# Designing a nanobody against an archaeal transcriptional regulator

The target is a transcriptional regulator from Archaea, possibly a single domain of it.

Target sequence: MPWDEISYTVASKTRKSVVLKLTVPRTPTFLANNLKINLANISRALTELEEKGIVECLTPDQRVGKIYSLTKKGNEVISTIKTMEET

Starting nanobody, numbered sequentially along the chain: QVQLVESGGGLVQPGGSLRLSCAASGSISSLNLVGWYRQAPGEQRESVASMFRNGKTDYADSVKGRFTISRDNAKNTVALQMNSLKPEDTAVYYCHAALIAGGKLYKYWGQGTQVTVSS

The predicted pose of the binder on its target:
Amino acid sequence: MPWDEISYTVASKTRKSVVLKLTVPRTPTFLANNLKINLANISRALTELEEKGIVECLTPDQRVGKIYSLTKKGNEVISTIKTMEET
Amino acid sequence: QVQLVESGGGLVQPGGSLRLSCAASGSISSLNLVGWYRQAPGEQRESVASMFRNGKTDYADSVKGRFTISRDNAKNTVALQMNSLKPEDTAVYYCHAALIAGGKLYKYWGQGTQVTVSS
Repeated sequence: MPWDEISYTVASKTRKSVVLKLTVPRTPTFLANNLKINLANISRALTELEEKGIVECLTPDQRVGKIYSLTKKGNEVISTIKTMEET
Repeated sequence: QVQLVESGGGLVQPGGSLRLSCAASGSISSLNLVGWYRQAPGEQRESVASMFRNGKTDYADSVKGRFTISRDNAKNTVALQMNSLKPEDTAVYYCHAALIAGGKLYKYWGQGTQVTVSS
């Protein structure tokens, strides 16, 4: 299990919320509006998650409207968190 | 804060059985996951069997159908029944648990118990 990435994700409410929403590729603007979290915090969470290999930018050459998705590791992380929290 | 102590390891012939037990000092019913890992010399530690709080289990492909994880919340123990043992099962077996609380992941490990499968 990707314990370090699981720990990193649950340690931030914003990181966890972003990961849960990225089962479909999304822009930072969509995430900010949908989660009701300011864009700066969304952008910071995406950068942090990308550095850990949990998310990836599908459009790295764009300056605006970047599209993010979960990596294979990111899908494993969120699947495990969901199962651990089920009662 | 949770302490885990394994027992039941030993030497067994191929095709034999062993039952590992893990006693916990804290309540295991509140843990999000309990399970067993193993490590053979020169190998990375690998997950063998896990049980989530909701009762869902997960097994390594190499042990599926031969090993069974169980828990007894009243006795505060986790067990691994190991049947049809093979030399490849030789390793140190570790009891393991995980808890997500207050935005933190806590991991707990026992000290390990040796299992040796040899003719």

Every structure and binding outcome here is computed rather than measured.

1. Q: Is G103->L in the binder's CDR3 predicted to be beneficial, detrimental or neutral?

A: Beneficial. Glycine has no side chain and only grazes V10 and A11 on a target helix, whereas leucine rests against A11. The likely gain is nonpolar contact at a spot the binder had left mostly uncovered. G103->L goes into the working design.

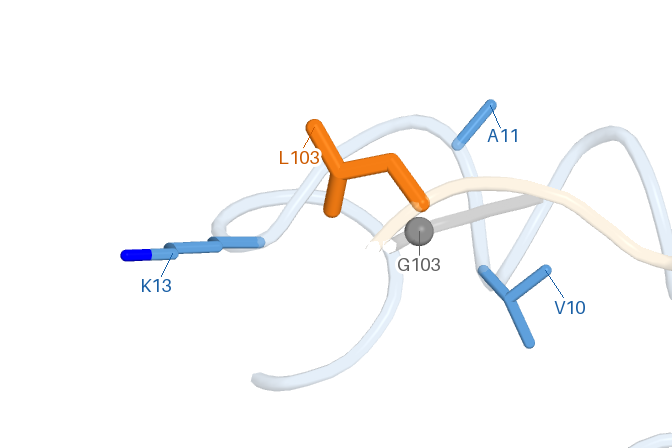
G103->L near target V10, A11 and K13, with the old residue in gray, the new one in orange and the target's residues in blue. Only one of the repeated predictions is pictured each time, with dashes for its possible hydrogen bonds; the text follows the consensus of the predictions, so the two can differ.

2. Q: If we make I100->V in CDR3, do we lose affinity?

A: Yes, predicted affinity falls sharply. Isoleucine lies against the target's M84, and so does valine, so a change of partner does not explain the drop. Valine is one carbon smaller and may fill the space beside this methionine less snugly. I100 stays.

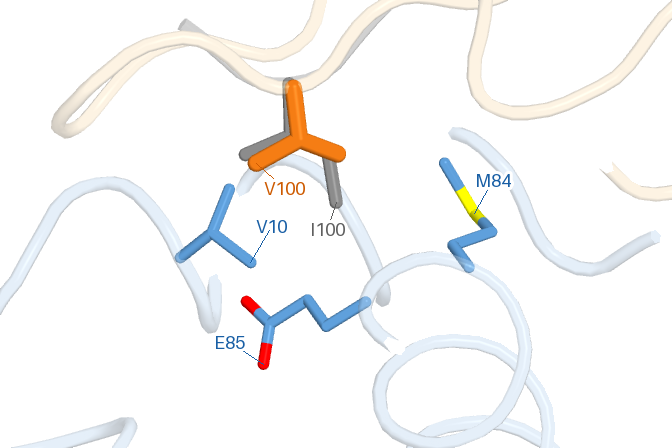
I100->V beside target V10, M84 and E85.

3. Q: Relative to the working design, would I100->P be expected to raise or lower binding?

A: Lower it, most likely by a lot. Where isoleucine met the target's M84, proline leaves the complex without a reliable model, so its contacts cannot be read. Its ring restricts the backbone and reaches less far, and either effect could unsettle CDR3.

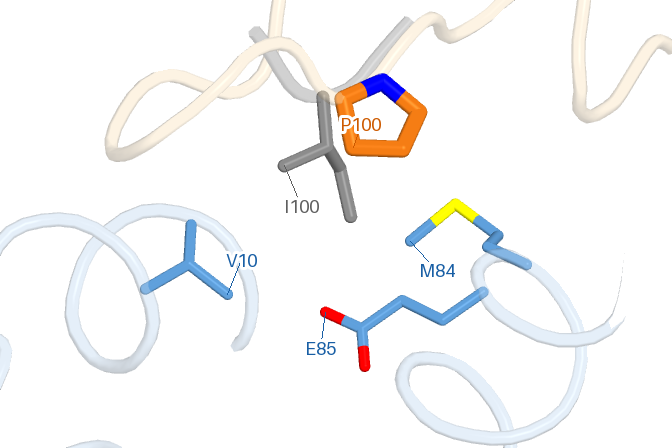
I100->P with target V10, M84 and E85.

4. Q: Does the binder bind the target better with L105->T in CDR3?

A: No, it is predicted to bind much worse. Leucine spans W3, I6 and S7 on the target's N-terminal helix. Threonine keeps W3 and S7 but loses I6, while the binder's I100 picks up target V10. A shorter, more polar side chain probably covers this largely hydrophobic patch poorly.

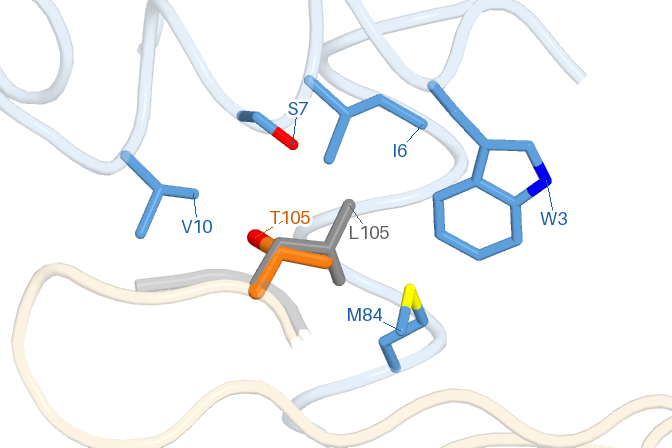
L105->T among target W3, I6, S7, V10 and M84.

5. Q: Which label fits the prediction for I100->H: beneficial, detrimental or neutral?

A: Detrimental, and strongly so. The binder can no longer be placed with confidence, so there is no new contact to compare with isoleucine's against target M84. Histidine's flat, polar ring is a poor stand-in for an aliphatic chain. Together with valine and proline, it suggests that this site is particular about shape.

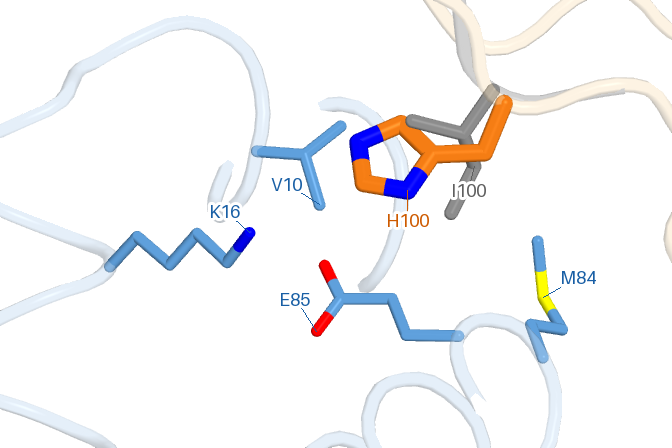
I100->H near target V10, K16, M84 and E85.

6. Q: Does L103->M cost us affinity?

A: No, predicted affinity is kept. The flexible methionine preserves leucine's contact with target A11 and extends to S12 and K13. Touching more residues brings no clear gain, perhaps because covering A11 already supplies most of the benefit. The working design keeps L103.

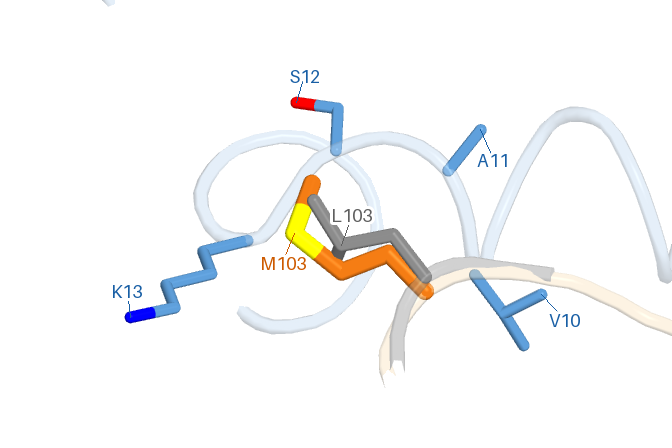
L103->M alongside target V10, A11, S12 and K13.

7. Q: Would R53->Y in CDR2 be expected to raise or lower binding?

A: Neither; it would likely leave binding about where it is. Arginine only skims the target's C-terminal stretch, from M84 to T87. Tyrosine settles against T87, while the binder's neighboring N54 loses its packing with E86. These changes may cancel, or both may matter little. R53 remains.

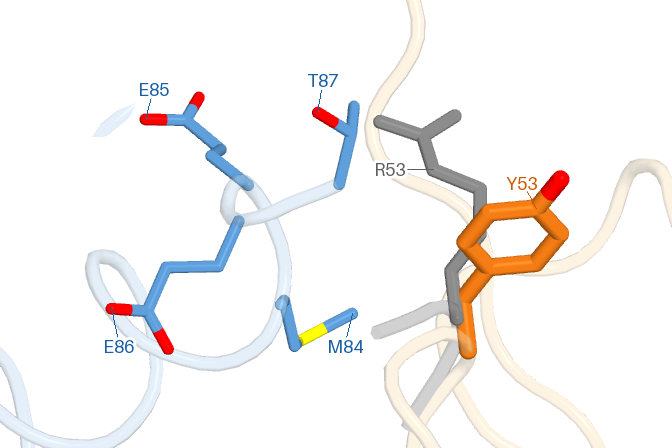
R53->Y by target M84, E85, E86 and T87.

8. Q: Is binding better with L103->I?

A: No, it is predicted to be worse. Both isomers touch the target's A11, so the contacts alone do not account for the difference. Unlike leucine and methionine, isoleucine branches right next to the backbone, which may suit this part of the loop less well.

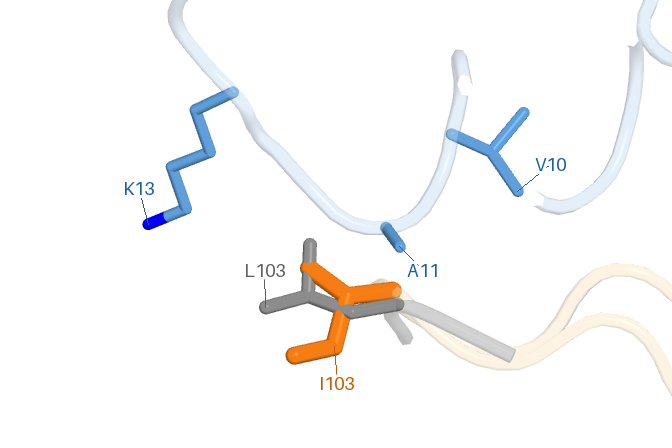
L103->I near target V10, A11 and K13.

9. Q: Should we expect L105->Y to be beneficial, detrimental or neutral?

A: Detrimental, by a wide predicted margin. Leucine fits against the target's W3, I6 and S7, but tyrosine yields no trustworthy arrangement of the complex. The large ring may not fit against the helix. Since the smaller threonine also fares badly, the site seems to favor a medium-sized nonpolar side chain.

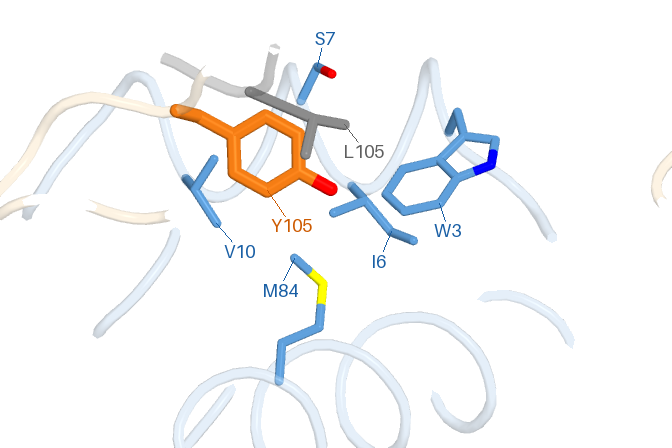
L105->Y with target W3, I6, S7, V10 and M84.

10. Q: If we make N32->V in CDR1, do we lose affinity?

A: Yes, predicted affinity falls. Asparagine both touches the target's M84 and forms a hydrogen bond to its backbone. Valine keeps the touch, but its side chain cannot make the bond. Elsewhere, binder F52 gains target T80 and binder L105 loses target I6. The missing hydrogen bond is the most direct explanation, so even beside a methionine, a more hydrophobic residue need not help.

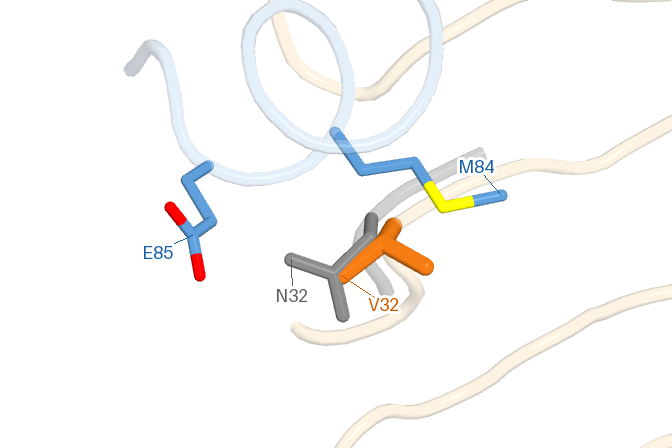
N32->V beside target M84 and E85.

11. Q: Compared with the working design, is F52->M in CDR2 likely to raise or lower binding?

A: Lower it steeply, according to the prediction. Phenylalanine lies against T83 and M84 on the target's C-terminal helix, and with methionine the binder's position becomes uncertain. Both side chains are hydrophobic, but a flexible chain may be unable to replace the broad, rigid face of the ring.

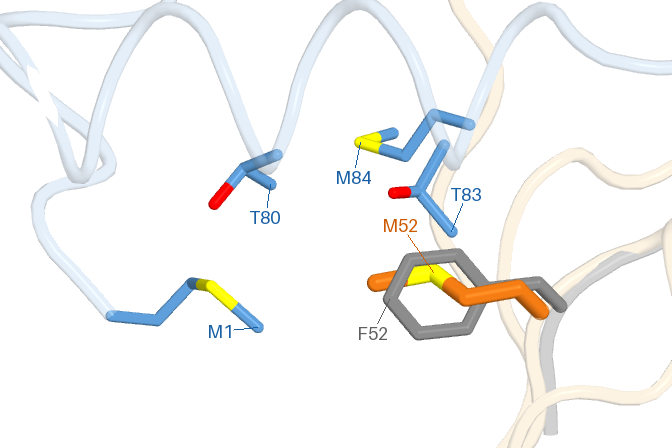
F52->M among target M1, T80, T83 and M84.

12. Q: Does the binder do better with R53->S?

A: No, modelled binding is about the same. Arginine's contact with the target's tail is already faint, and serine just brushes M84 and E86. Removing the positive charge has no clear cost despite the nearby glutamates. With tyrosine also tolerated, position 53 appears to contribute little, and it stays as arginine.

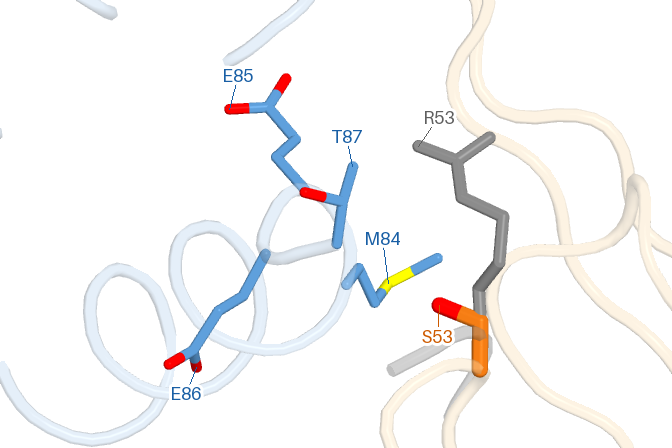
R53->S near target M84, E85, E86 and T87.

13. Q: Is the predicted effect of K107->Q in CDR3 beneficial, detrimental or neutral?

A: Beneficial. Lysine and glutamine both lie against the target's W3, and the binder's L105 loses its contact with I6, so the contacts offer no obvious reason for the gain. A neutral amide may be easier to shelter from water beside the tryptophan than a charged amine. The result also suggests that touching I6 is not essential. K107->Q joins G103->L in the working design.

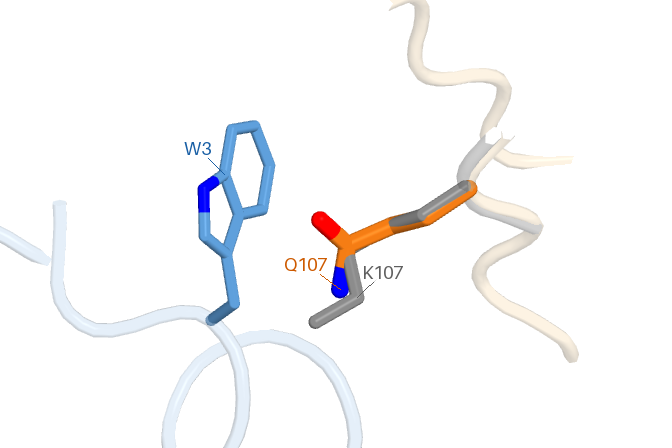
K107->Q next to target W3.

14. Q: Do we give up affinity with N54->D in CDR2?

A: Yes, affinity is predicted to drop. Asparagine sits against the target's E86 and forms a hydrogen bond with it. Aspartate has nearly the same shape, but it loses that bond and puts a negative charge close to the negative glutamate. Repulsion between them is a likely cause.

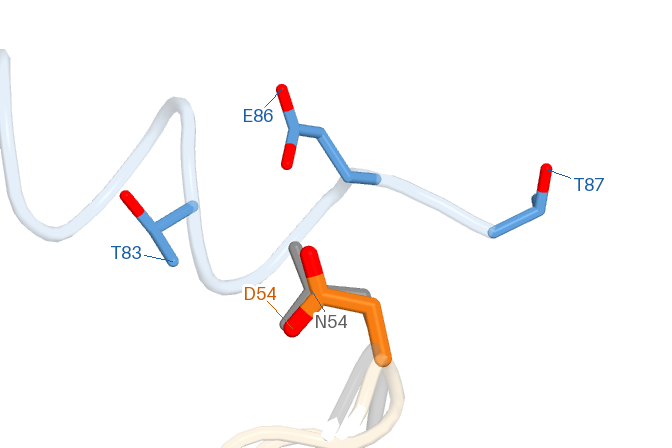
N54->D by target T83, E86 and T87.

15. Q: Would we expect A98->Y in CDR3 to raise or lower binding?

A: Lower it, most likely by a large amount. Alanine's methyl group sits directly against the target's W3, and with tyrosine there is no dependable model of the complex. Aromatic rings often pair well with tryptophan, but only when there is room. Here the ring probably claims space that W3 needs.

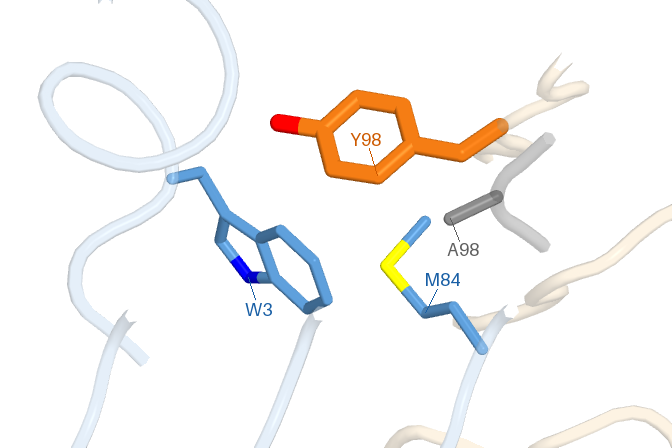
A98->Y with target W3 and M84.

16. Q: Does L103->F make the binder bind better?

A: No, the prediction is about the same. In the current working design, leucine touches the target's A11 and K13. Phenylalanine does likewise, and the binder's I100 gains a contact with target I81. Position 103 seems to have room for a ring without profiting from it, so leucine stays.

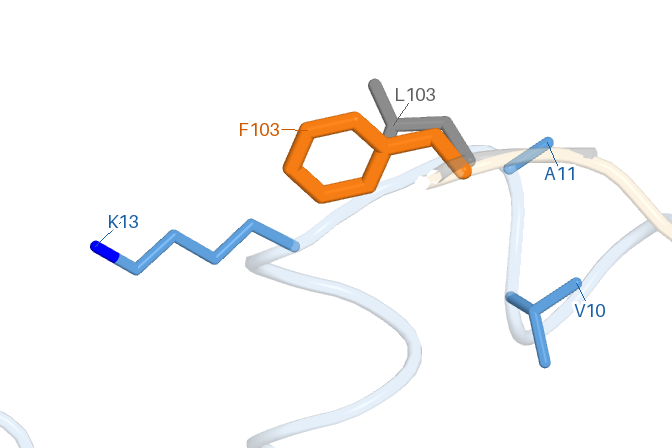
L103->F alongside target V10, A11 and K13.

17. Q: How does the prediction label N54->G: beneficial, detrimental or neutral?

A: Neutral. Glycine gives up asparagine's hydrogen bond and packing with the target's E86, leaving only glancing contact with E86 and T87. The bond therefore looks dispensable, which suggests that aspartate's penalty comes mainly from its charge. The working design keeps N54.

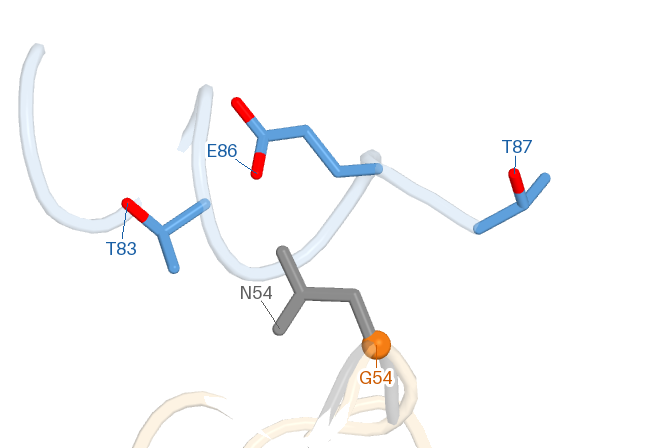
N54->G near target T83, E86 and T87.

The best design overall carries G103->L/K107->Q. It is predicted to bind far better than the starting nanobody, and its interface is modelled with confidence.

Final sequence: QVQLVESGGGLVQPGGSLRLSCAASGSISSLNLVGWYRQAPGEQRESVASMFRNGKTDYADSVKGRFTISRDNAKNTVALQMNSLKPEDTAVYYCHAALIAGLKLYQYWGQGTQVTVSS

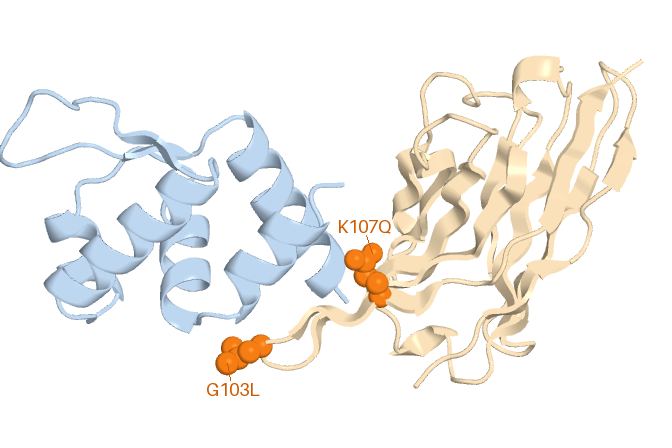
The final complex, with the target in pale blue, the binder in pale orange and the side chains that differ from the start as orange spheres.

The predictions favor a binder that fits closely around two target residues, W3 and M84. Around W3, they favor a small side chain at binder position 98, a medium-sized nonpolar one such as leucine at 105, and glutamine over lysine at 107. The binder's L33 and H96 also touch W3, and its framework residue Y37 forms a hydrogen bond to it, though these positions remain untested.

Around M84, the predictions favor isoleucine at binder position 100, the aromatic ring of F52, and N32 with its hydrogen bond to the target's backbone. Over the target's A11, they favor a sizeable hydrophobic side chain at 103 that does not branch next to the backbone, with leucine, methionine and phenylalanine doing about equally well.

Binder positions 53 and 54, which face the target's tail, are more forgiving, although a negative charge at 54 near E86 is disfavored. The changes most worth avoiding, by these predictions, are tyrosine at 98 or 105, threonine at 105, and replacement of I100 or F52, where even valine and methionine, respectively, carry a large penalty.